Designing a minibinder against a CheW-like domain

The target, a CheW-like domain-containing protein from unclassified Candidatus Margulisiibacteriota: MQLFCFFIGQQEIGIPIDYVIETSCLESFTLLPNAPKYILGLVNLRGDIVPIINLSKFFKLTWDNSISKILFINKDSILFGIIISKLSKPVVVDKDDINEYPRNINQSIREYFSGIVHVHGRNIQVLDLGKLINSIKNRDS

The starting binder, a 65-residue minibinder: MSPRKREVLRKVLRQFKKGTIRELLPPKNEEQLRNLVIAVSKEYDPDFDAERDRDLFEEAVRRVR

Predicted complex (target, then binder):
């Protein structure tokens, strides 16, 4: 499978490339009051109103705030964006190359990752988009 | 309601009928629903104001509820 790869802070993350729509520069957005803090707001992507998620806040990661891009994702007809720090080179991996997520990493985020790939000196955490989406849908009011 | 307001209402209703944003951010109560309607309306009309545009706003809330 091919992973689309990017950084959030110092963490490298990959998702199956088939879910990726596009990237853009973050310019402006509409705030959504009383949403969870990890919901940055809404943007208009060619007439579609798309929620933008701050994964750094969702995962409690450290985020470099200099310049942000939006990665737009379509997973099972759910269109949303995430803020990323920068892109990294895509990788092609077999499912057998995806290792179990390490037990010595922060347990609060491990449920959101389907595994980790060690390739070309990189450690790429494979994000489970389904787990992320379900967590957001089932948020407390 | 003016033709401009009717066009904004139509876009808001179409967005909620698509279900994309409602599926990810389903409103759990009336306050969340109203805030979502406001935010979506502002993306189609940056000058949108729920009090000034109350006829549009309340109609949108009623129809998407």
């Amino acid at each position: 499978m091919q992973l689309f790869c990017f950084f959030i802070g110092q963490q490298e993350i990959g998702i199956p490339i088939d879910y990726v729509i596009e990237t853009s520069c973050l310019e402006s957005f509409t705030l959504l009051p009383n949403a969870p803090k990890y919901i940055l707001g809404l943007v208009n992507l060619r007439g579609d109103i798309v929620p933008i998620i701050n994964l750094s806040k969702f995962f409690k990661l450290t985020w470099d705030n200099s310049i942000s891009k939006i990665l737009f994702i379509n997973k099972d007809s759910i269109l949303f964006g995430i803020i990323i720090s920068k892109l990294s080179k895509p990788v092609v991996v077999d499912k057998d190359d995806i290792n179990e997520y390490p037990r010595n990493i922060n347990q609060s985020i491990r449920e959101y990752f389907s595994g980790i790939v060690h390739v070309h000196g990189r450690n790429i955490q494979v994000l489970d988009l389904g787990k992320l989406i379900n967590s957001i849908k089932n948020r407390d009011s | 309601m003016s033709p401009r307001k009717r066009e904004v209402l139509r876009k808001v209703l179409r967005q909620f009928k698509k279900g994309t944003i409602r599926e990810l951010l389903p409103p759990k109560n009336e306050e969340q629903l109203r805030n979502l309607v406001i935010a979506v309306s502002k993306e189609y009309d940056p000058d949108f104001d729920a009090e000034r545009d109350r006829d549009l706003f309340e109609e949108a809330v009623r129809r998407v509820r």

The site on the target combines a hydrophobic surface (L32, I39, L42, I49, P51, I78, F80, I136) with polar groups at T30, N34, N44, D48 and K137. The binder meets it mainly through its second and third helices. All structures and binding changes here are computed by a model, and none is measured. Replacements are always in the binder, and the starting design is the first running best.

Trial 1. After K to S at position 28 and E to F at position 43, does the binder attach better?

Prediction: No, it attaches much less well. Binder E43 hydrogen-bonds to the target's T30 side chain and to the backbone of T30 and N44. Phenylalanine covers the same patch but cannot make those bonds, a likely cost. The shorter S28 also loses touch with target S141.

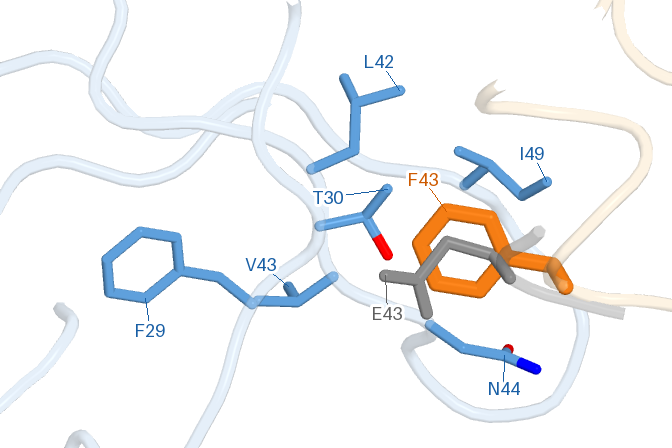
E to F at position 43 near target T30, N44 and I49, with the old side chain gray, the new one orange and target residues blue. Each close-up shows one of several predicted models, with close polar atoms joined by dashes; the text counts only contacts that most of the models share.

Trial 2. Would you expect E to K at position 23, L to V at 24, P to D at 26 and E to Y at 43 to help the binder engage?

Prediction: No, they should hinder it greatly. Binder Y43 bonds to target N44 but lets go of T30. In helix 2, the smaller V24 leaves target I78, F80 and I136 for P51, while K23 loses contact with the like-charged target K137. Any of these could contribute.

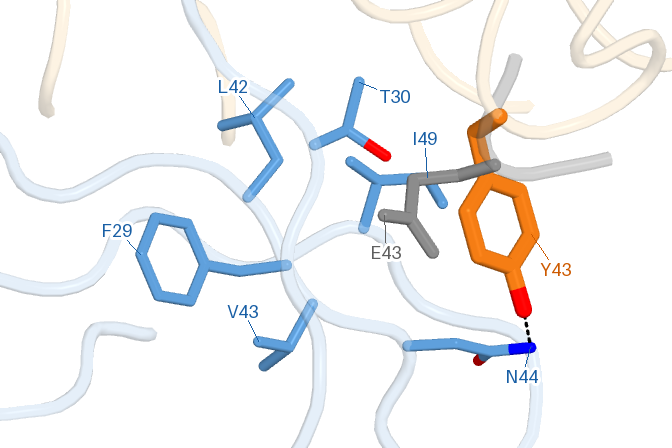
E to Y at position 43, with target T30, N44 and I49.

Trial 3. Do L to R at position 25 and E to M at 43 weaken or strengthen the grip?

Prediction: They weaken it sharply. Binder M43 keeps glutamate's packing without its hydrogen bonds, again suggesting that filling the space is not enough. Binder R25, in a loop, bonds to the target's N34 backbone but gives up P51.

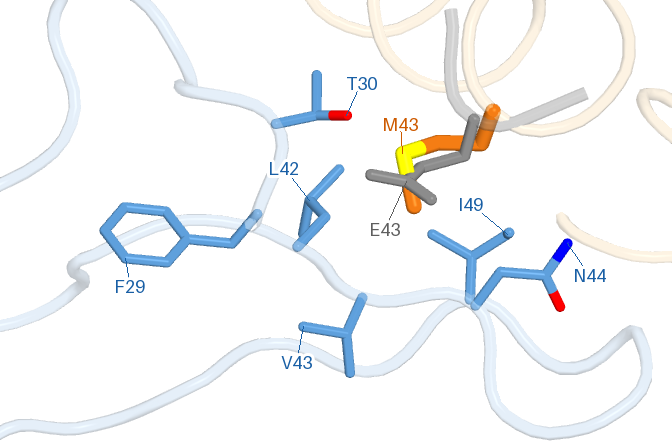
E to M at position 43, with target T30, L42 and N44.

Trial 4. Are E to L at position 23 and K to L at 28 expected to enhance or reduce affinity?

Prediction: They are expected to reduce it greatly. Binder L23 stays against target K137 but loses I78 and has no charge to complement the lysine. Binder L28 drifts clear of the target. The unchanged E43 also loses its bond to the target's T30 backbone, so the effect may spread beyond the replaced residues.

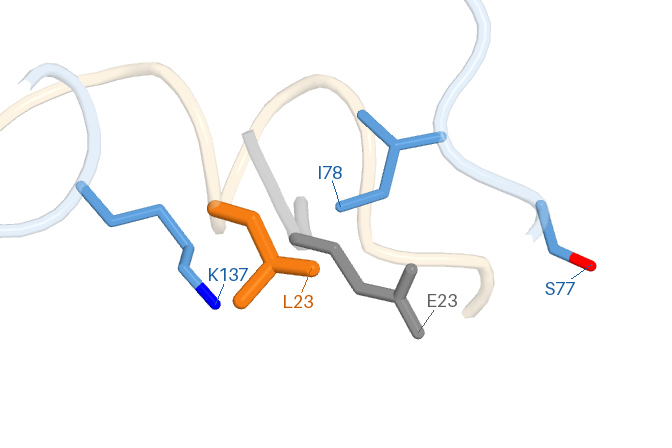
E to L at position 23, with target S77, I78 and K137.

Trial 5. Which binds more tightly, the running best or a variant with K to R at position 18 and V to L at 61?

Prediction: The variant does, and it becomes the running best. Binder K18 forms a salt bridge with target D48, yet neither R18 nor L61, in helix 4, holds a lasting target contact here. Binder T20 gains a hydrogen bond to the target's L79 backbone, but the contacts do not clearly explain the improvement.

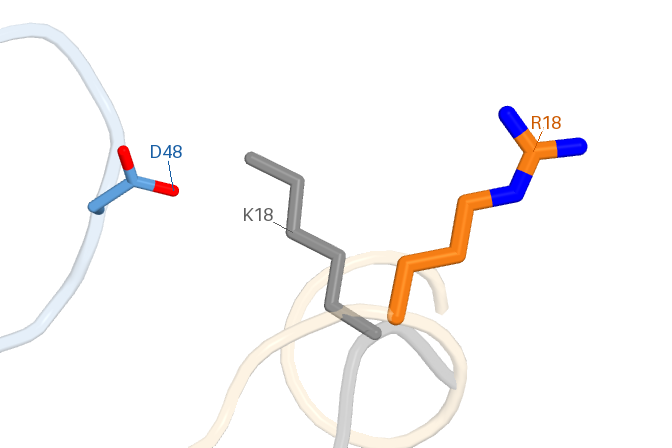
K to R at position 18, with target D48.

Trial 6. Is binding better after E to Y at position 23, L to I at 24, E to D at 43 and Y to F at 44?

Prediction: No, it is far worse. Binder D43 keeps the charge and a bond to target T30, but seems too short for the rest of glutamate's network. F44 lacks the hydroxyl that bonds to the target's G47 backbone. Y23 forfeits a salt bridge with target K137, and I24 loses target F80.

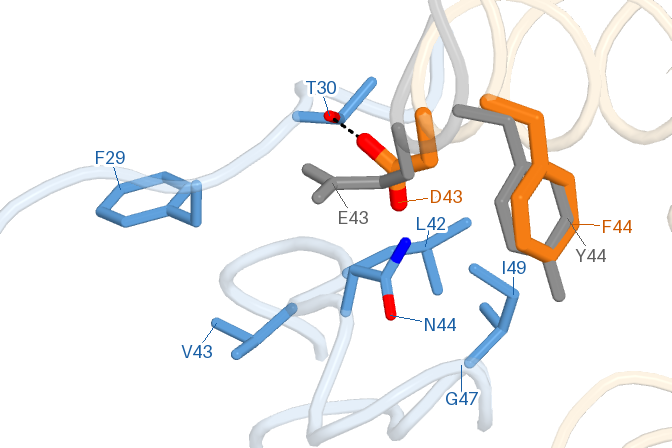
E to D at position 43 and Y to F at 44, with target T30, N44, G47 and I49.

Trial 7. Does the binder attach better after K to L at position 28 and V to A at 40?

Prediction: No, it attaches far less well. Binder L28 removes a positive charge near target R139, but also a hydrogen bond to that residue's backbone. In helix 3, V40 rests against target I49, which alanine only grazes, plausibly leaving a gap in the hydrophobic contact.

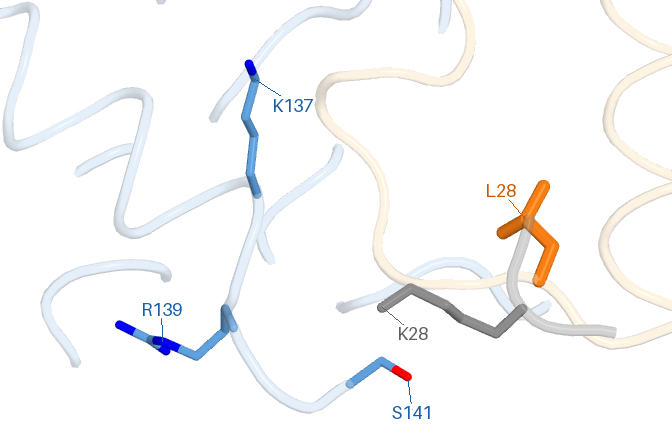
K to L at position 28, with target K137, R139 and S141.

Trial 8. Should P to E at position 3, Q to A at 15, G to L at 19 and N to D at 35 help engagement?

Prediction: Yes, they should help, and all four carry forward in the new running best. Binder L19 adds a contact with target S77 that glycine lacks. D35 stays against target P33, trading a bond to its backbone for one to N34. These gains may outweigh the loss of binder Q15's bond to the target's I49 backbone, though no replacement is tested alone. E3 lies away from the interface.

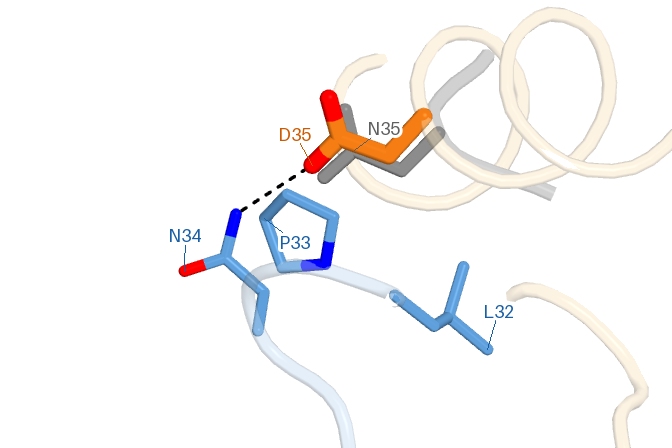
N to D at position 35, with target L32, P33 and N34.

Trial 9. Do R to K at position 14, R to K at 22, I to R at 38 and R to K at 52 strengthen or weaken the grip?

Prediction: Neither, the grip is essentially unchanged. None of these positions holds onto the target before or after, which probably explains the tolerance. The running best stays.

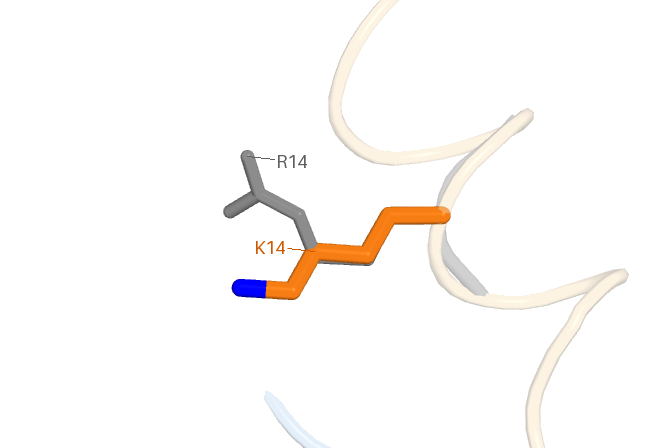
R to K at position 14, with no target residue near enough to draw.

Trial 10. Are L to I at position 24, K to Y at 28, E to T at 31 and E to A at 43 expected to be affinity-enhancing or affinity-reducing?

Prediction: Expected to be reducing. Binder A43 keeps only a bond from its own backbone to target N44. T31 loses the hydrogen bond to target N34, and I24, branched closer to the backbone than leucine, again misses target F80. Binder Y28's contact with target S141 apparently does not compensate.

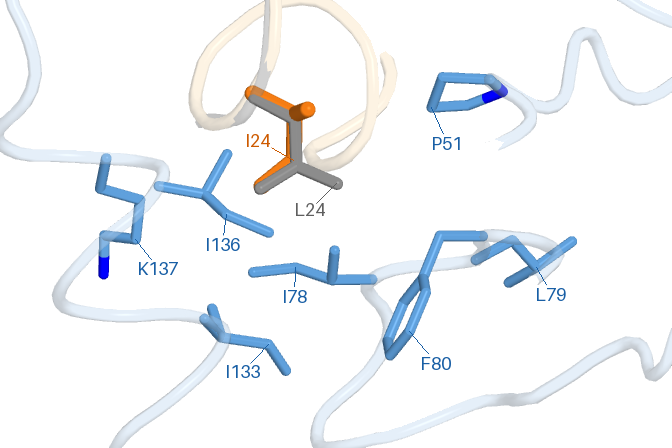
L to I at position 24, with target I78, F80 and I136.

Trial 11. Compare the running best with a variant carrying L to N at position 25, D to A at 35, A to G at 39 and E to T at 43: which binds more tightly?

Prediction: The running best does, by a wide margin. Binder T43 bonds to target T30 but loses glutamate's bonds to the target backbone. A35 cannot bond to target N34, and the polar N25 leaves target P51. Glycine at 39 may also loosen helix 3.

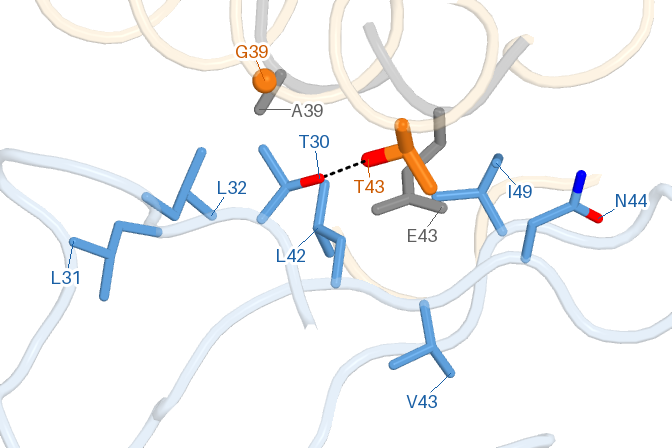
E to T at position 43 and A to G at 39, with target T30, L32, L42 and N44.

Trial 12. Is binding better after K to L at position 42 and E to W at 43, or not?

Prediction: It is much worse. Binder W43 bonds to target T30 but lacks glutamate's bonds to the T30 and N44 backbone. Its bulk may disturb neighboring Y44, which loses hold of target G47. Binder L42 also gives up lysine's contact with target T30.

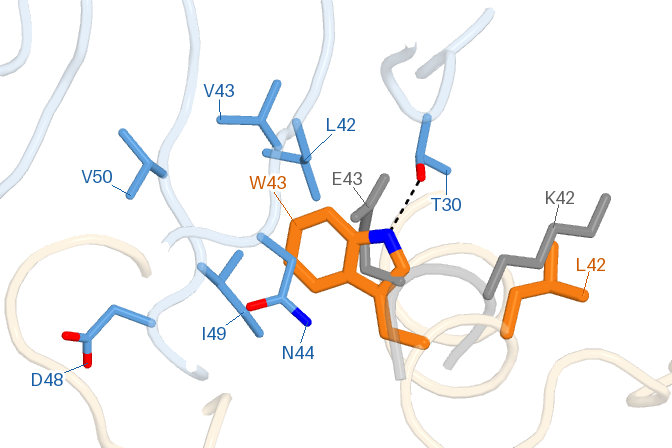
E to W at position 43 and K to L at 42, with target T30, N44 and I49.

Trial 13. After T to L at position 20 and Q to N at 32, does the binder attach better than before?

Prediction: No, it attaches much less well. Binder T20 touches target P51 and hydrogen-bonds to the L79 backbone. Leucine lies against target I78 and L79 but has no hydroxyl for that bond. This seems the likelier cause, since binder position 32 only brushes target N34 either way.

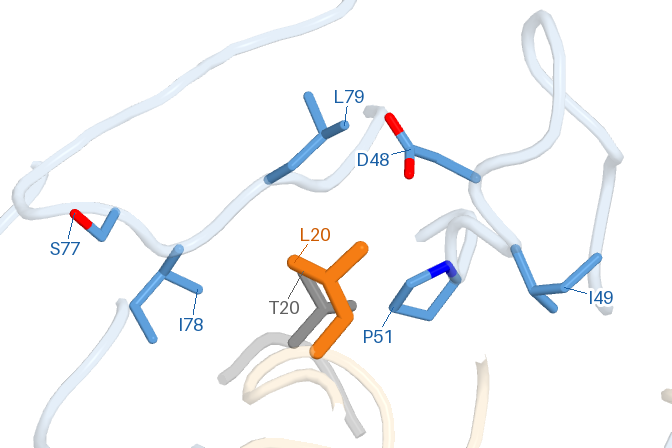
T to L at position 20, with target P51, I78 and L79.

Trial 14. Would you expect E to P at position 23 and K to M at 42 to help engagement?

Prediction: No, they should hinder it severely. Binder P23 loses the salt bridge to target K137 and most of the contact with I78. Proline also lacks a backbone NH and may distort helix 2. Binder M42 keeps only faint contact with target T30.

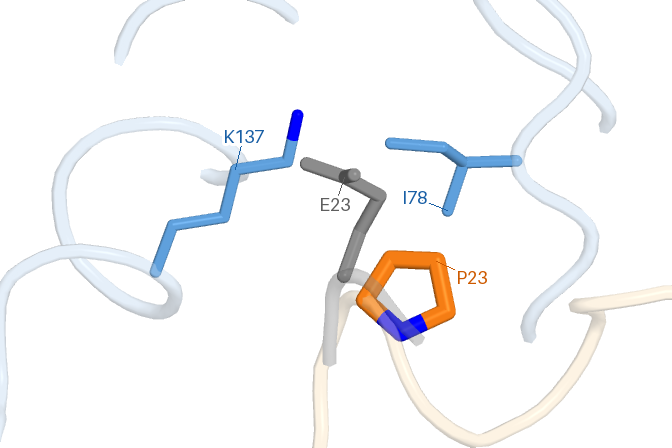
E to P at position 23, with target I78 and K137.

Trial 15. Do T to W at position 20, L to I at 25, E to D at 31 and D to Q at 35 weaken or strengthen the grip?

Prediction: They weaken it. Binder W20 and I25 spread over more of the target, and W20 bonds to its I49 backbone, but the L79 bond disappears. Binder D31 keeps a bond to target N34, while Q35 does not, and E23 loses its salt bridge. Broader coverage apparently fails to repay these polar losses.

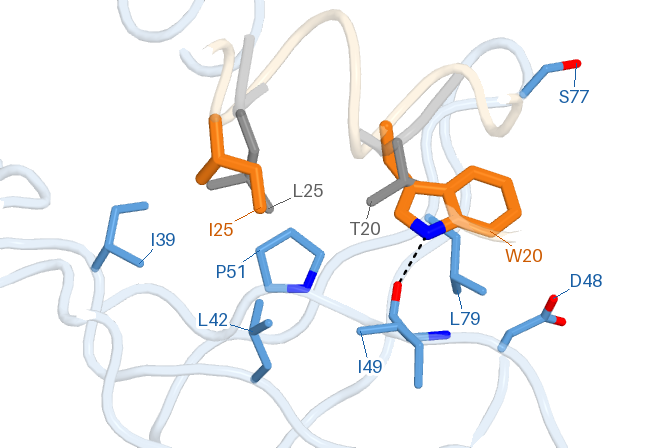
T to W at position 20 and L to I at 25, with target I39, I49, P51 and L79.

Trial 16. Are E to V at position 23 and L to M at 24 expected to enhance or reduce affinity?

Prediction: Neither, and the running best stays. The flexible binder M24 keeps target I78, F80 and I136 and extends to P51, I53 and I133. V23 stays against target I78 and K137 without the salt bridge. A gain may offset a loss, or both changes may matter little.

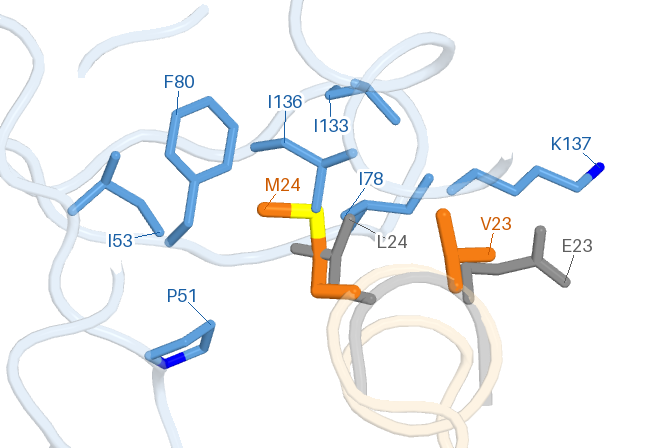
L to M at position 24 and E to V at 23, with target I78, F80, I136 and K137.

Trial 17. Which binds more tightly, the running best or a variant with L to R at position 24, E to K at 31, L to Y at 36 and Y to L at 44?

Prediction: The running best does, by far. Binder R24 abandons target I78, F80 and I136, probably because a charge suits that hydrophobic patch poorly. K31 and L44 lose hydrogen bonds to target N34 and G47, respectively, while Y36 stays on target L32. The whole binder shifts, making individual effects hard to separate.

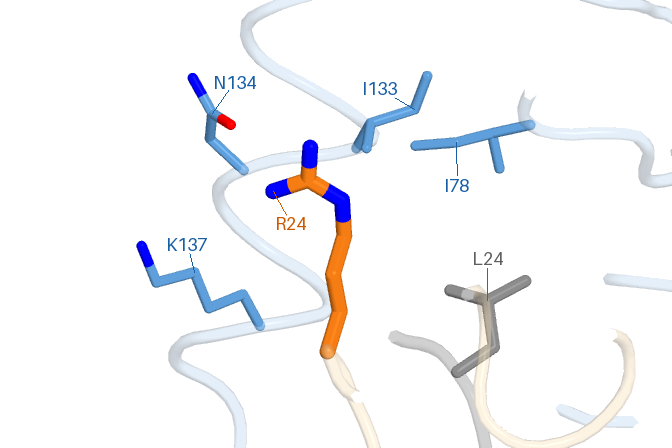
L to R at position 24, with the old binder laid onto the new pose beside target I78, I133 and K137.

The best design overall comes from trial 8 and includes the replacements of trial 5. It is predicted to bind far better than the start, with a confidently modelled interface in which binder R18 does form a salt bridge with target D48.

Its sequence: MSERKREVLRKVLRAFKRLTIRELLPPKNEEQLRDLVIAVSKEYDPDFDAERDRDLFEEALRRVR

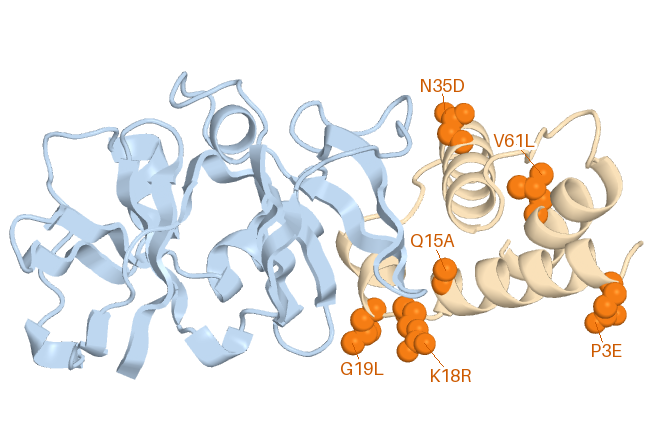
The final complex, with the target pale blue, the binder pale orange and side chains that differ from the start as orange spheres.

What does this target want from a binder? Since replacements come in groups, the lessons are inferences. The predictions most consistently favor glutamate at binder position 43, bonding to target T30 and N44: every variant replacing it fares worse. They also favor Y44 for the target's G47 backbone, T20 for its L79 backbone, and hydrogen-bonding partners for its N34, such as E31 and D35.

For hydrophobic contact, the predictions favor leucine or possibly methionine at binder position 24, reaching target F80, along with L25 against P51 and V40 against I49. Binder E23 suits target K137, though valine is tolerated alongside M24. R18 and L19 arrive in improving groups, and K28 is worth keeping, since every variant without it scores lower in the model.

The predictions disfavor trading hydrogen bonds for bulk, shortening the side chains at 40 and 43, placing proline at 23, and putting a charged or beta-branched residue at 24. Positions 14, 22, 38 and 52 appear more forgiving.